# Design review: a nanobody against a Burkholderiales response regulator

The starting design was a 112-residue nanobody (VHH), modelled on a mostly helical patch of a two-component system response regulator from Burkholderiales. Nothing here was measured: all structures were predicted, and all binding outcomes were inferred from them.

Target, possibly a single domain of the protein: MRTLFVEDNAELREQIGELLAEEGLAVVDCDCAEDALRLYTTQRFDLVITDVSLPQMSGIDLARAILRAQPGAWVVFLSGYALGENLSSFGPHVRALLKPFELEQLQALVEAVRASCSLRA

Starting design: EVQLVESGGGLVQAGGSLRLSCVASGIISDDNILAWYRQPPGNERDWVATIVDEIKIYADSVKGRFTVSRDNAKNTLYLQMNSLEPEDTATYYCWDLNRRIWGQGTLVTVSS

Structure prediction before any mutation:
Amino acid sequence: MRTLFVEDNAELREQIGELLAEEGLAVVDCDCAEDALRLYTTQRFDLVITDVSLPQMSGIDLARAILRAQPGAWVVFLSGYALGENLSSFGPHVRALLKPFELEQLQALVEAVRASCSLRA
Amino acid sequence: EVQLVESGGGLVQAGGSLRLSCVASGIISDDNILAWYRQPPGNERDWVATIVDEIKIYADSVKGRFTVSRDNAKNTLYLQMNSLEPEDTATYYCWDLNRRIWGQGTLVTVSS
């Protein structure tokens, strides 16, 4: 599964990126939402994982732009706080992981996306 | 079948301005992810700008000089290009991600 991963902290981006790759995801990472939107414009992604707190354009702003164009897209927010907004209002495949998260939480989420992609294939 | 048609290209002196248009034969809206790309002679197609809803993002090489916009009533995407440089010489294409279609391109030549 081709995955767009957005995290502005370089150490976290490397660490979480390695975890995602170990789960079998083909990861394309970047450090800001603007670059993520550019990449999303030119490439096909099965999953978008974005930190909420990003410089300038937030991960929520990124998700809204993507989901307005592709309401069925898989989007996962990484957040240090519980999000106050109902995730289902963004779309049917929107999820959140509270940092810090357990590996099992990530694995369960990846399996849900993988199952969804297999059914569409 | 929806098509995208670019226009407004031509020859302009460095420092000049041009406005490119991309007319869609179908409806475009705030929900479309629309973009401009350019292909310099003998080179690959490079990203220039993207617009979706009120969000506009630009390549570093064009920030402050180019502005992307759209007029949904006319099904038209625009690229306003100011302070043109010879390095801006390229064929400019519009792209609709939702439909995954390209326009045919319009040539911009910037002379020194």

Numbering runs sequentially along each chain and follows no antibody scheme. In the binder's CDR1, Asp31 formed a salt bridge with target Arg68, and Ile33 lay against target Tyr40 and Ala69. In CDR2, Asp53 also paired with Arg68, Val52 met target Ala65, Ile55 met target Met57, and Ile57 rested on target Glu34, Leu37 and Arg38.

In CDR3, Trp95 hydrogen-bonded to the backbone of target Thr41, Leu97 covered target Tyr40 and Thr41, and Arg100 lay beside target Arg44. Framework residues Tyr37 and Trp47 touched target Thr42 and Arg38, respectively. Each mutant carried one binder edit and was compared with the parent, the best design up to that point.

## 1. Arg100Gln

Arg100Gln scored below the parent. The arginine had rested against target Arg44, bringing two positive charges close together. Neutral glutamine removed that potential repulsion, but the mutant could not be placed reliably on the target.

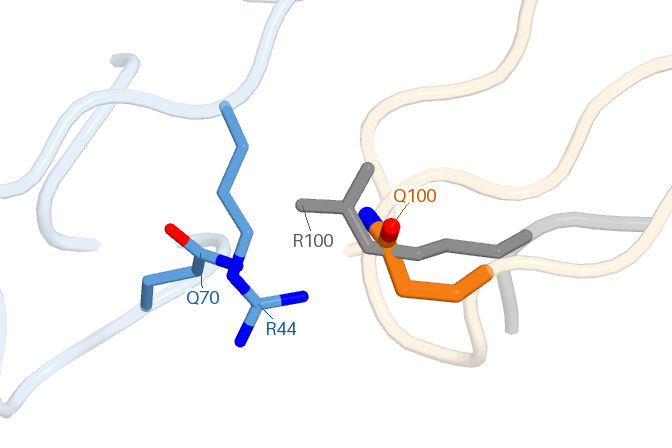
Arg100Gln, with the old side chain in gray, the new one in orange, and target Arg44 and Gln70 in blue. Here and below, any dashes link polar atoms that lie close in one sampled model; the description keeps to bonds found in a majority of the models.

## 2. Asp31Leu

Asp31Leu was predicted to impair binding. Leucine is roughly aspartate's shape but cannot form its salt bridge with target Arg68. The modelled pose was uncertain, plausibly because CDR1 had lost this charge pairing.

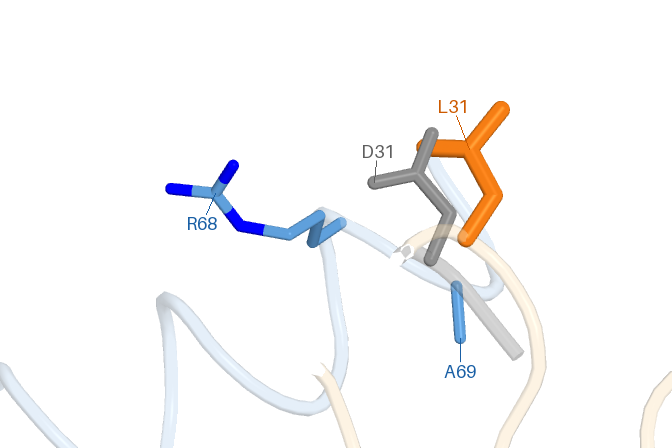
Asp31Leu beside target Arg68 and Ala69.

## 3. Arg100Lys

With Arg100Lys, predicted binding was weaker. Lysine kept the positive charge, yet no dependable pose emerged. Arginine's flat guanidinium group may have suited target Arg44 better, since two such groups can stack despite their like charges.

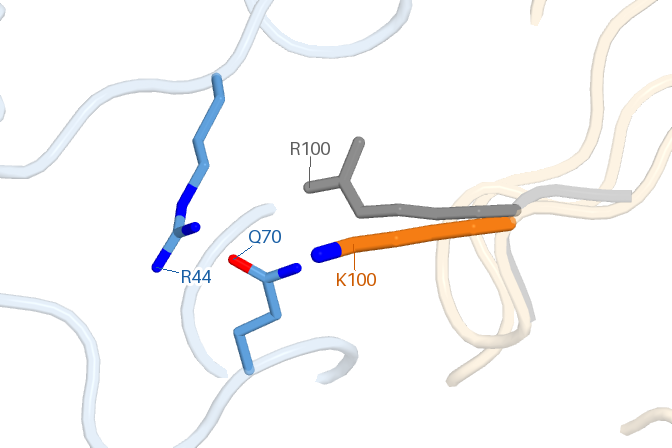
Arg100Lys with target Arg44 and Gln70.

## 4. Asp31Ile

Asp31Ile was predicted to be deleterious. Like leucine, isoleucine offered target Arg68 only hydrocarbon in place of a carboxylate, and the binder's placement became doubtful. The shared result pointed to the missing charge more than to side-chain branching.

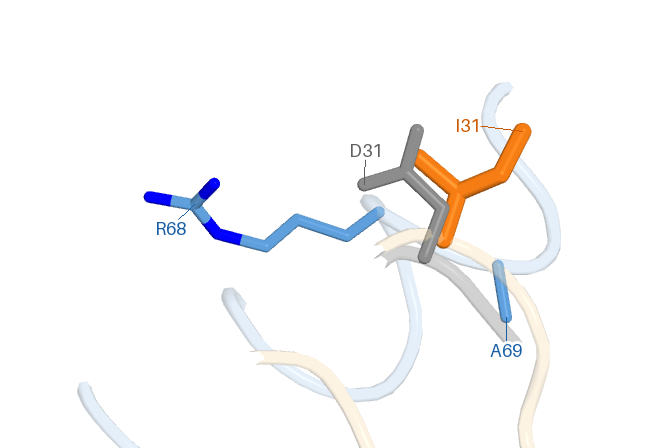
Asp31Ile near target Arg68 and Ala69.

## 5. Arg100Trp

The Arg100Trp mutant was predicted to bind more weakly. An indole ring could in principle replace the like-charge contact with a cation–π interaction with target Arg44, but there was no trustworthy pose to support this. A flat side chain alone was apparently insufficient.

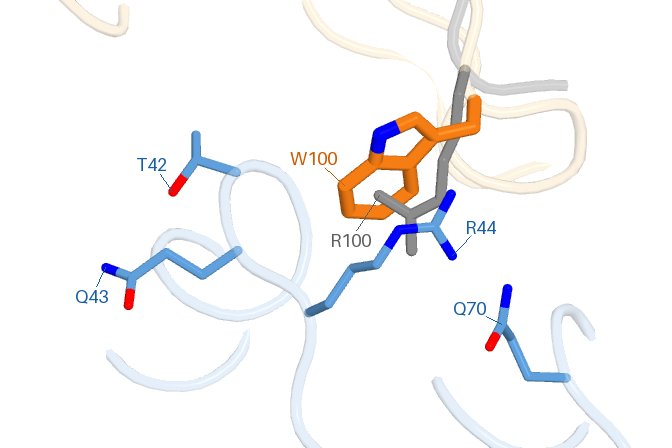
Arg100Trp with target Thr42, Gln43, Arg44 and Gln70.

## 6. Ile55Ser

Ile55Ser scored below the parent, which was still the starting design. Isoleucine had made a hydrophobic contact with target Met57. Small, polar serine probably could not replace it, although the mutant's pose was too uncertain to tell.

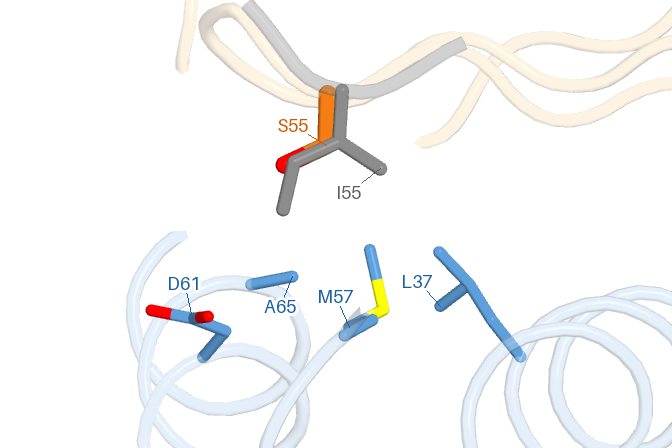
Ile55Ser with target Leu37, Met57, Asp61 and Ala65.

## 7. Ile33Met

Ile33Met was predicted to improve binding greatly, and this mutant became the parent. Methionine kept isoleucine's contacts with target Tyr40 and Ala69 and also reached target Leu37 and Thr41. Its longer, flexible chain appeared to fill the space between these helical segments more fully. CDR3 gained contacts too, with binder Leu97 meeting target Gln70 and binder Asn98 meeting target Ala69.

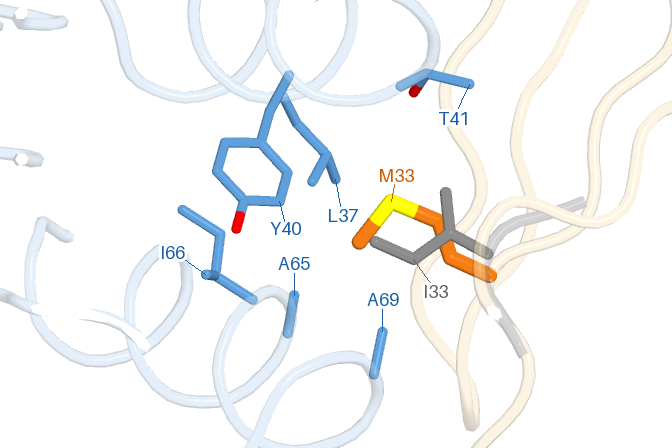
Ile33Met among target Leu37, Tyr40, Thr41, Ala65, Ile66 and Ala69.

## 8. Arg100Gly

Arg100Gly scored far below the new parent. Glycine removed the entire side chain that had lain against target Arg44, and the complex was poorly defined. Together with the glutamine, lysine and tryptophan results, this suggested that arginine's particular reach and shape outweighed any charge repulsion.

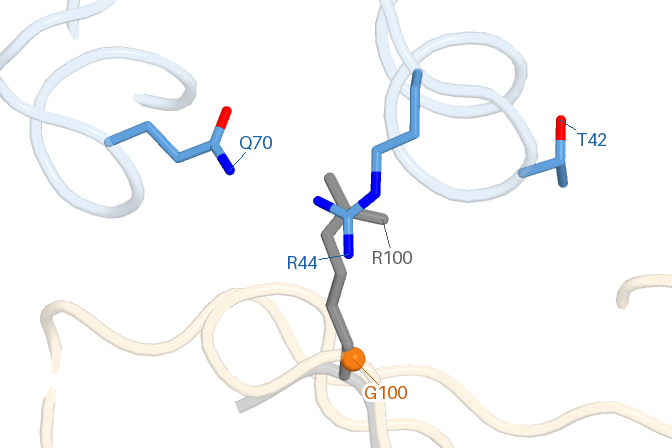
Arg100Gly with target Thr42, Arg44 and Gln70.

## 9. Met33Trp

Predicted binding was weaker with Met33Trp. Tryptophan retained target Leu37, Tyr40 and Ala69, added Ala65 and Ile66, and hydrogen-bonded to Thr41, where methionine had only packed. Binder Trp47 also gained a contact with target Thr42, but binder Trp95 lost its hydrogen bond to the Thr41 backbone. The bulky ring may have shifted the interface at a cost that its extra contacts did not repay.

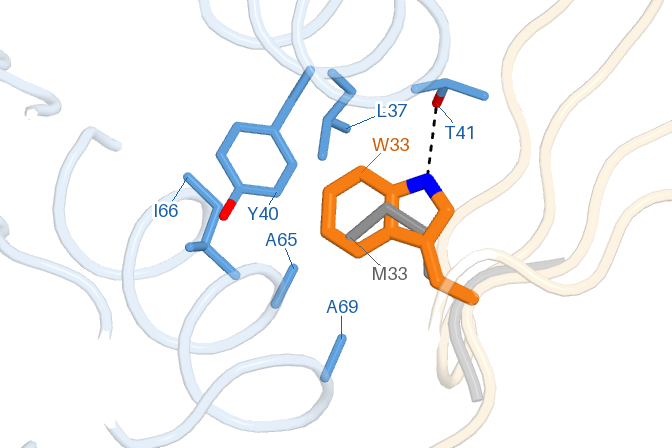
Met33Trp among target Leu37, Tyr40, Thr41, Ala65, Ile66 and Ala69.

## 10. Asp30Asn

Asp30Asn was predicted to be essentially neutral and was not carried forward. Aspartate and asparagine both only grazed target Arg68, so the charge at position 30 seemed to contribute little in this parent.

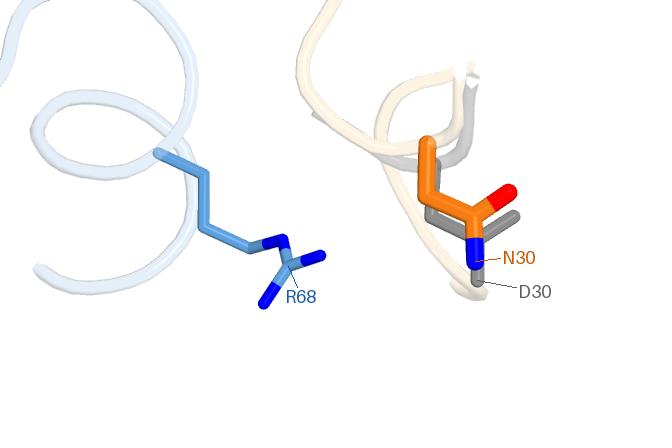
Asp30Asn beside target Arg68.

## 11. Asn98Ser

Asn98Ser was predicted to be strongly deleterious. Asparagine had sat against target Ala69, which the shorter serine hardly reached. This small contact change did not by itself explain so large an effect.

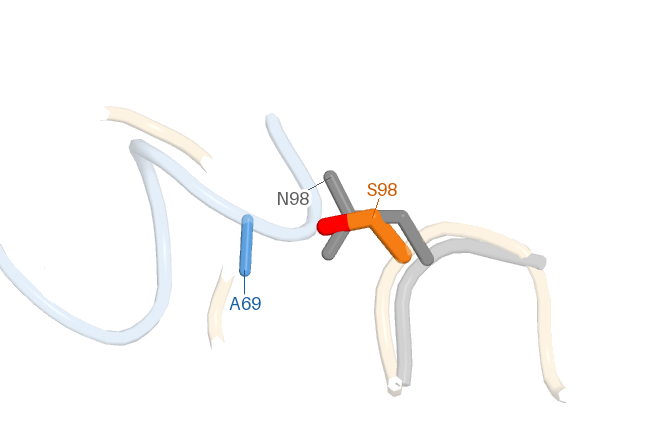
Asn98Ser beside target Ala69.

## 12. Asp31Trp

The Asp31Trp mutant was predicted to bind much more weakly. It gave up the salt bridge to target Arg68 and had no reliable pose. Aromatic and aliphatic replacements had now both fallen short, strengthening the inference that this position needed its carboxylate.

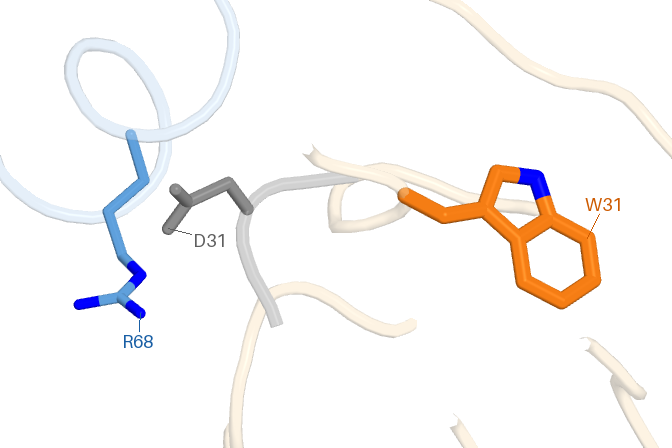
Asp31Trp laid onto the parent's pose, with target Arg68.

## 13. Ile57Trp

Ile57Trp was predicted to impair binding severely. Isoleucine had fitted against Glu34, Leu37 and Arg38 along one face of a target helix. With tryptophan the docking became uncertain, perhaps because there was no room for its rigid double ring.

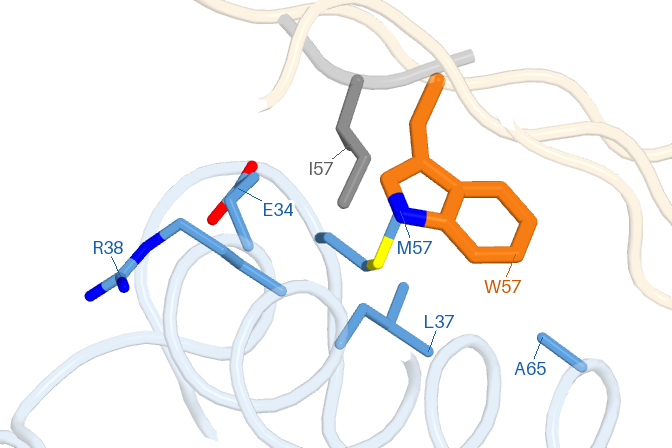
Ile57Trp with target Glu34, Leu37, Arg38, Met57 and Ala65.

## 14. Leu97Gly

The Leu97Gly mutant was predicted to bind more tightly and became the parent, retaining Met33. Leucine had contacted target Tyr40, Thr41 and Gln70, whereas glycine merely brushed Thr41.

The gains lay elsewhere. Binder Asp30 formed a salt bridge with target Arg68, binder Ile55 reached target Ala65, and binder Trp95 settled against target Thr41, although binder Tyr37 lost contact with that threonine. Removing the side chain, or freeing the backbone, may have let the surrounding residues seat better.

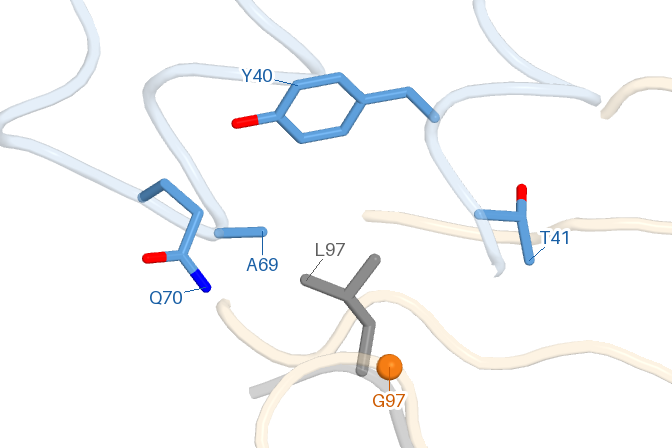
Leu97Gly with target Tyr40, Thr41, Ala69 and Gln70.

## 15. Asp53Lys

With Asp53Lys, predicted binding was far weaker. Aspartate had both packed against target Arg68 and formed a salt bridge with it. Reversing the charge probably turned attraction into repulsion, and no convincing pose was found.

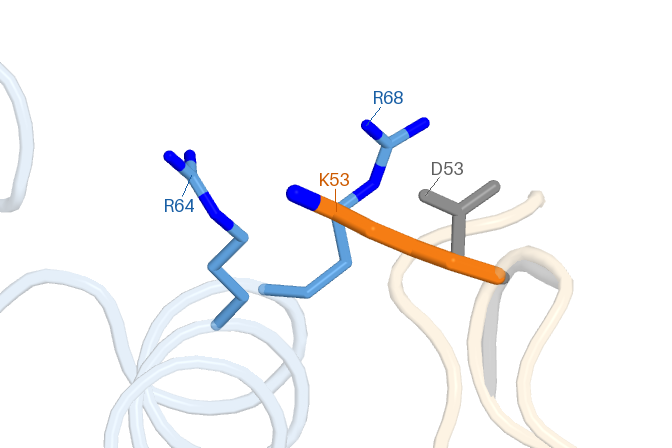
Asp53Lys laid onto the parent's pose, with target Arg64 and Arg68.

## 16. Met33Ile

Met33Ile, a return to the starting residue, scored below the parent. Isoleucine held on to target Tyr40, Thr41 and Ala69 but lost target Leu37. This supported the idea that methionine's reach mattered, with either leucine or glycine at binder position 97.

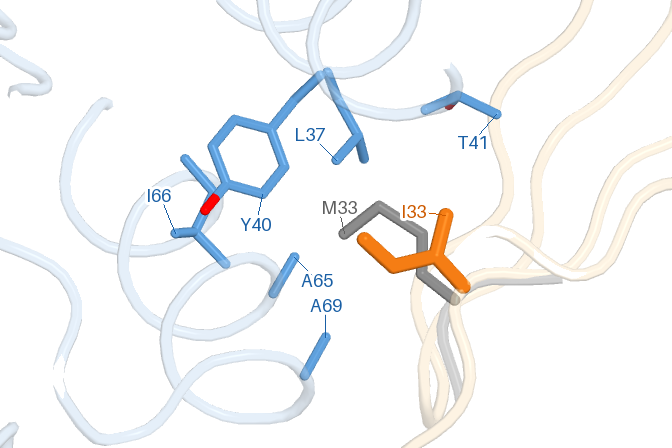
Met33Ile among target Leu37, Tyr40, Thr41, Ala65, Ile66 and Ala69.

## 17. Ile57Phe

Ile57Phe was predicted to be highly deleterious. Isoleucine's fit against target Glu34, Leu37 and Arg38 gave way to an ill-defined complex, as it had with tryptophan. Hydrophobicity alone seemed inadequate here, and the compact aliphatic shape probably mattered.

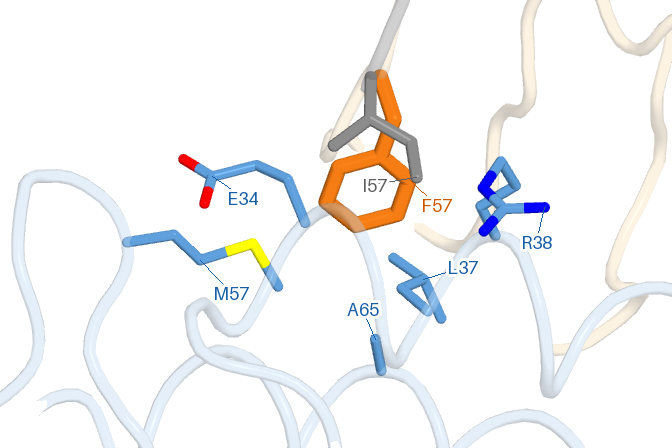
Ile57Phe laid onto the parent's pose, with target Glu34, Leu37, Arg38, Met57 and Ala65.

## 18. Gly97Tyr

Gly97Tyr was predicted to impair binding. Where glycine had scarcely met the target, tyrosine restored leucine's former contacts with Tyr40, Thr41 and Gln70. However, target Thr42 lost both its backbone hydrogen bond from binder Arg100 and its contact with binder Trp102. As with leucine, bulk here appeared to come at the expense of contacts elsewhere.

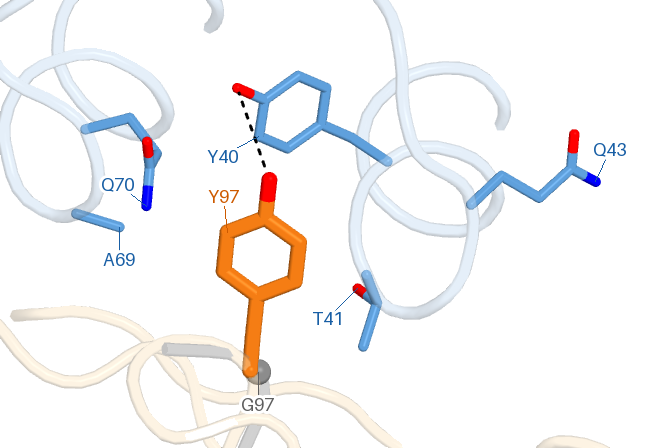
Gly97Tyr with target Tyr40, Thr41, Gln43, Ala69 and Gln70.

## 19. Ala35Ser

Ala35Ser scored far below the parent. Both side chains made only glancing contact with target Thr41, and the differences appeared at other positions. Binder Thr50 lost its hydrogen bond to Thr41, binder Ile57 parted from target Arg38, and binder Trp102 parted from target Thr42, while binder Arg100 gained a hydrogen bond to the backbone of target Gln43. The added hydroxyl may have disturbed closely fitted neighbors.

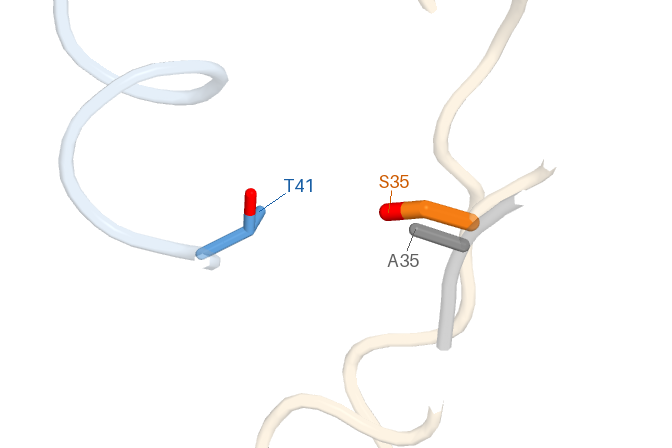
Ala35Ser beside target Thr41.

## The final design

The best design was mutant 14, carrying Ile33Met and Leu97Gly. It scored far above the starting design, and its interface was predicted with confidence.

Final sequence: EVQLVESGGGLVQAGGSLRLSCVASGIISDDNMLAWYRQPPGNERDWVATIVDEIKIYADSVKGRFTVSRDNAKNTLYLQMNSLEPEDTATYYCWDGNRRIWGQGTLVTVSS

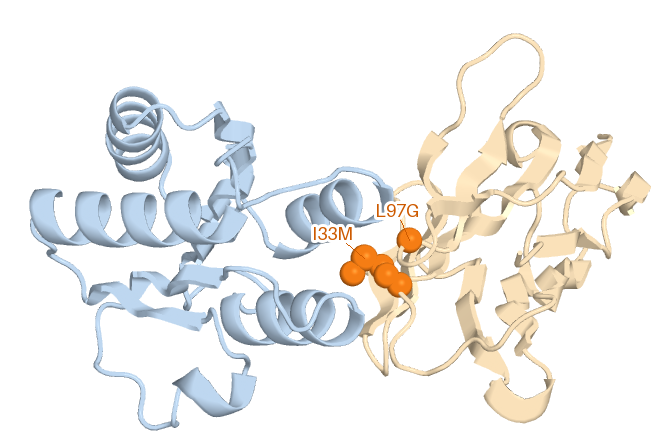
The final complex, with the target in pale blue, the binder in pale orange, and the Ile33Met and Leu97Gly sites as orange spheres.

## What this target wants from a binder

The predictions favored aliphatic side chains of the right size against the target's helices. Binder position 33 did best with methionine, which reached target Leu37 as well as Tyr40, Thr41 and Ala69 without tryptophan's bulk. Isoleucine was preferred to serine at position 55, against target Met57 and Ala65, and strongly preferred to aromatic rings at position 57, against target Glu34, Leu37 and Arg38.

Around target Arg68, the predictions favored negative charge. Binder Asp31 and Asp53 were worth keeping, with hydrophobic replacements disfavored at the first and a positive charge at the second. Binder Asp30 joined them in the final model, but was tested only before that salt bridge formed.

Near target Thr41 and Thr42, the favored binder residues were small: glycine over leucine or tyrosine at 97, and alanine over serine at 35. These appeared to accommodate hydrogen bonds from binder Thr50, Trp95 and Arg100 and packing by Trp102. Binder Tyr37, Trp47, Thr50, Val52, Trp95 and Trp102 all lay in the interface but were never varied. The predictions also favored keeping Asn98 over serine, and Arg100 over every replacement tried, despite the like charge of target Arg44 beside it.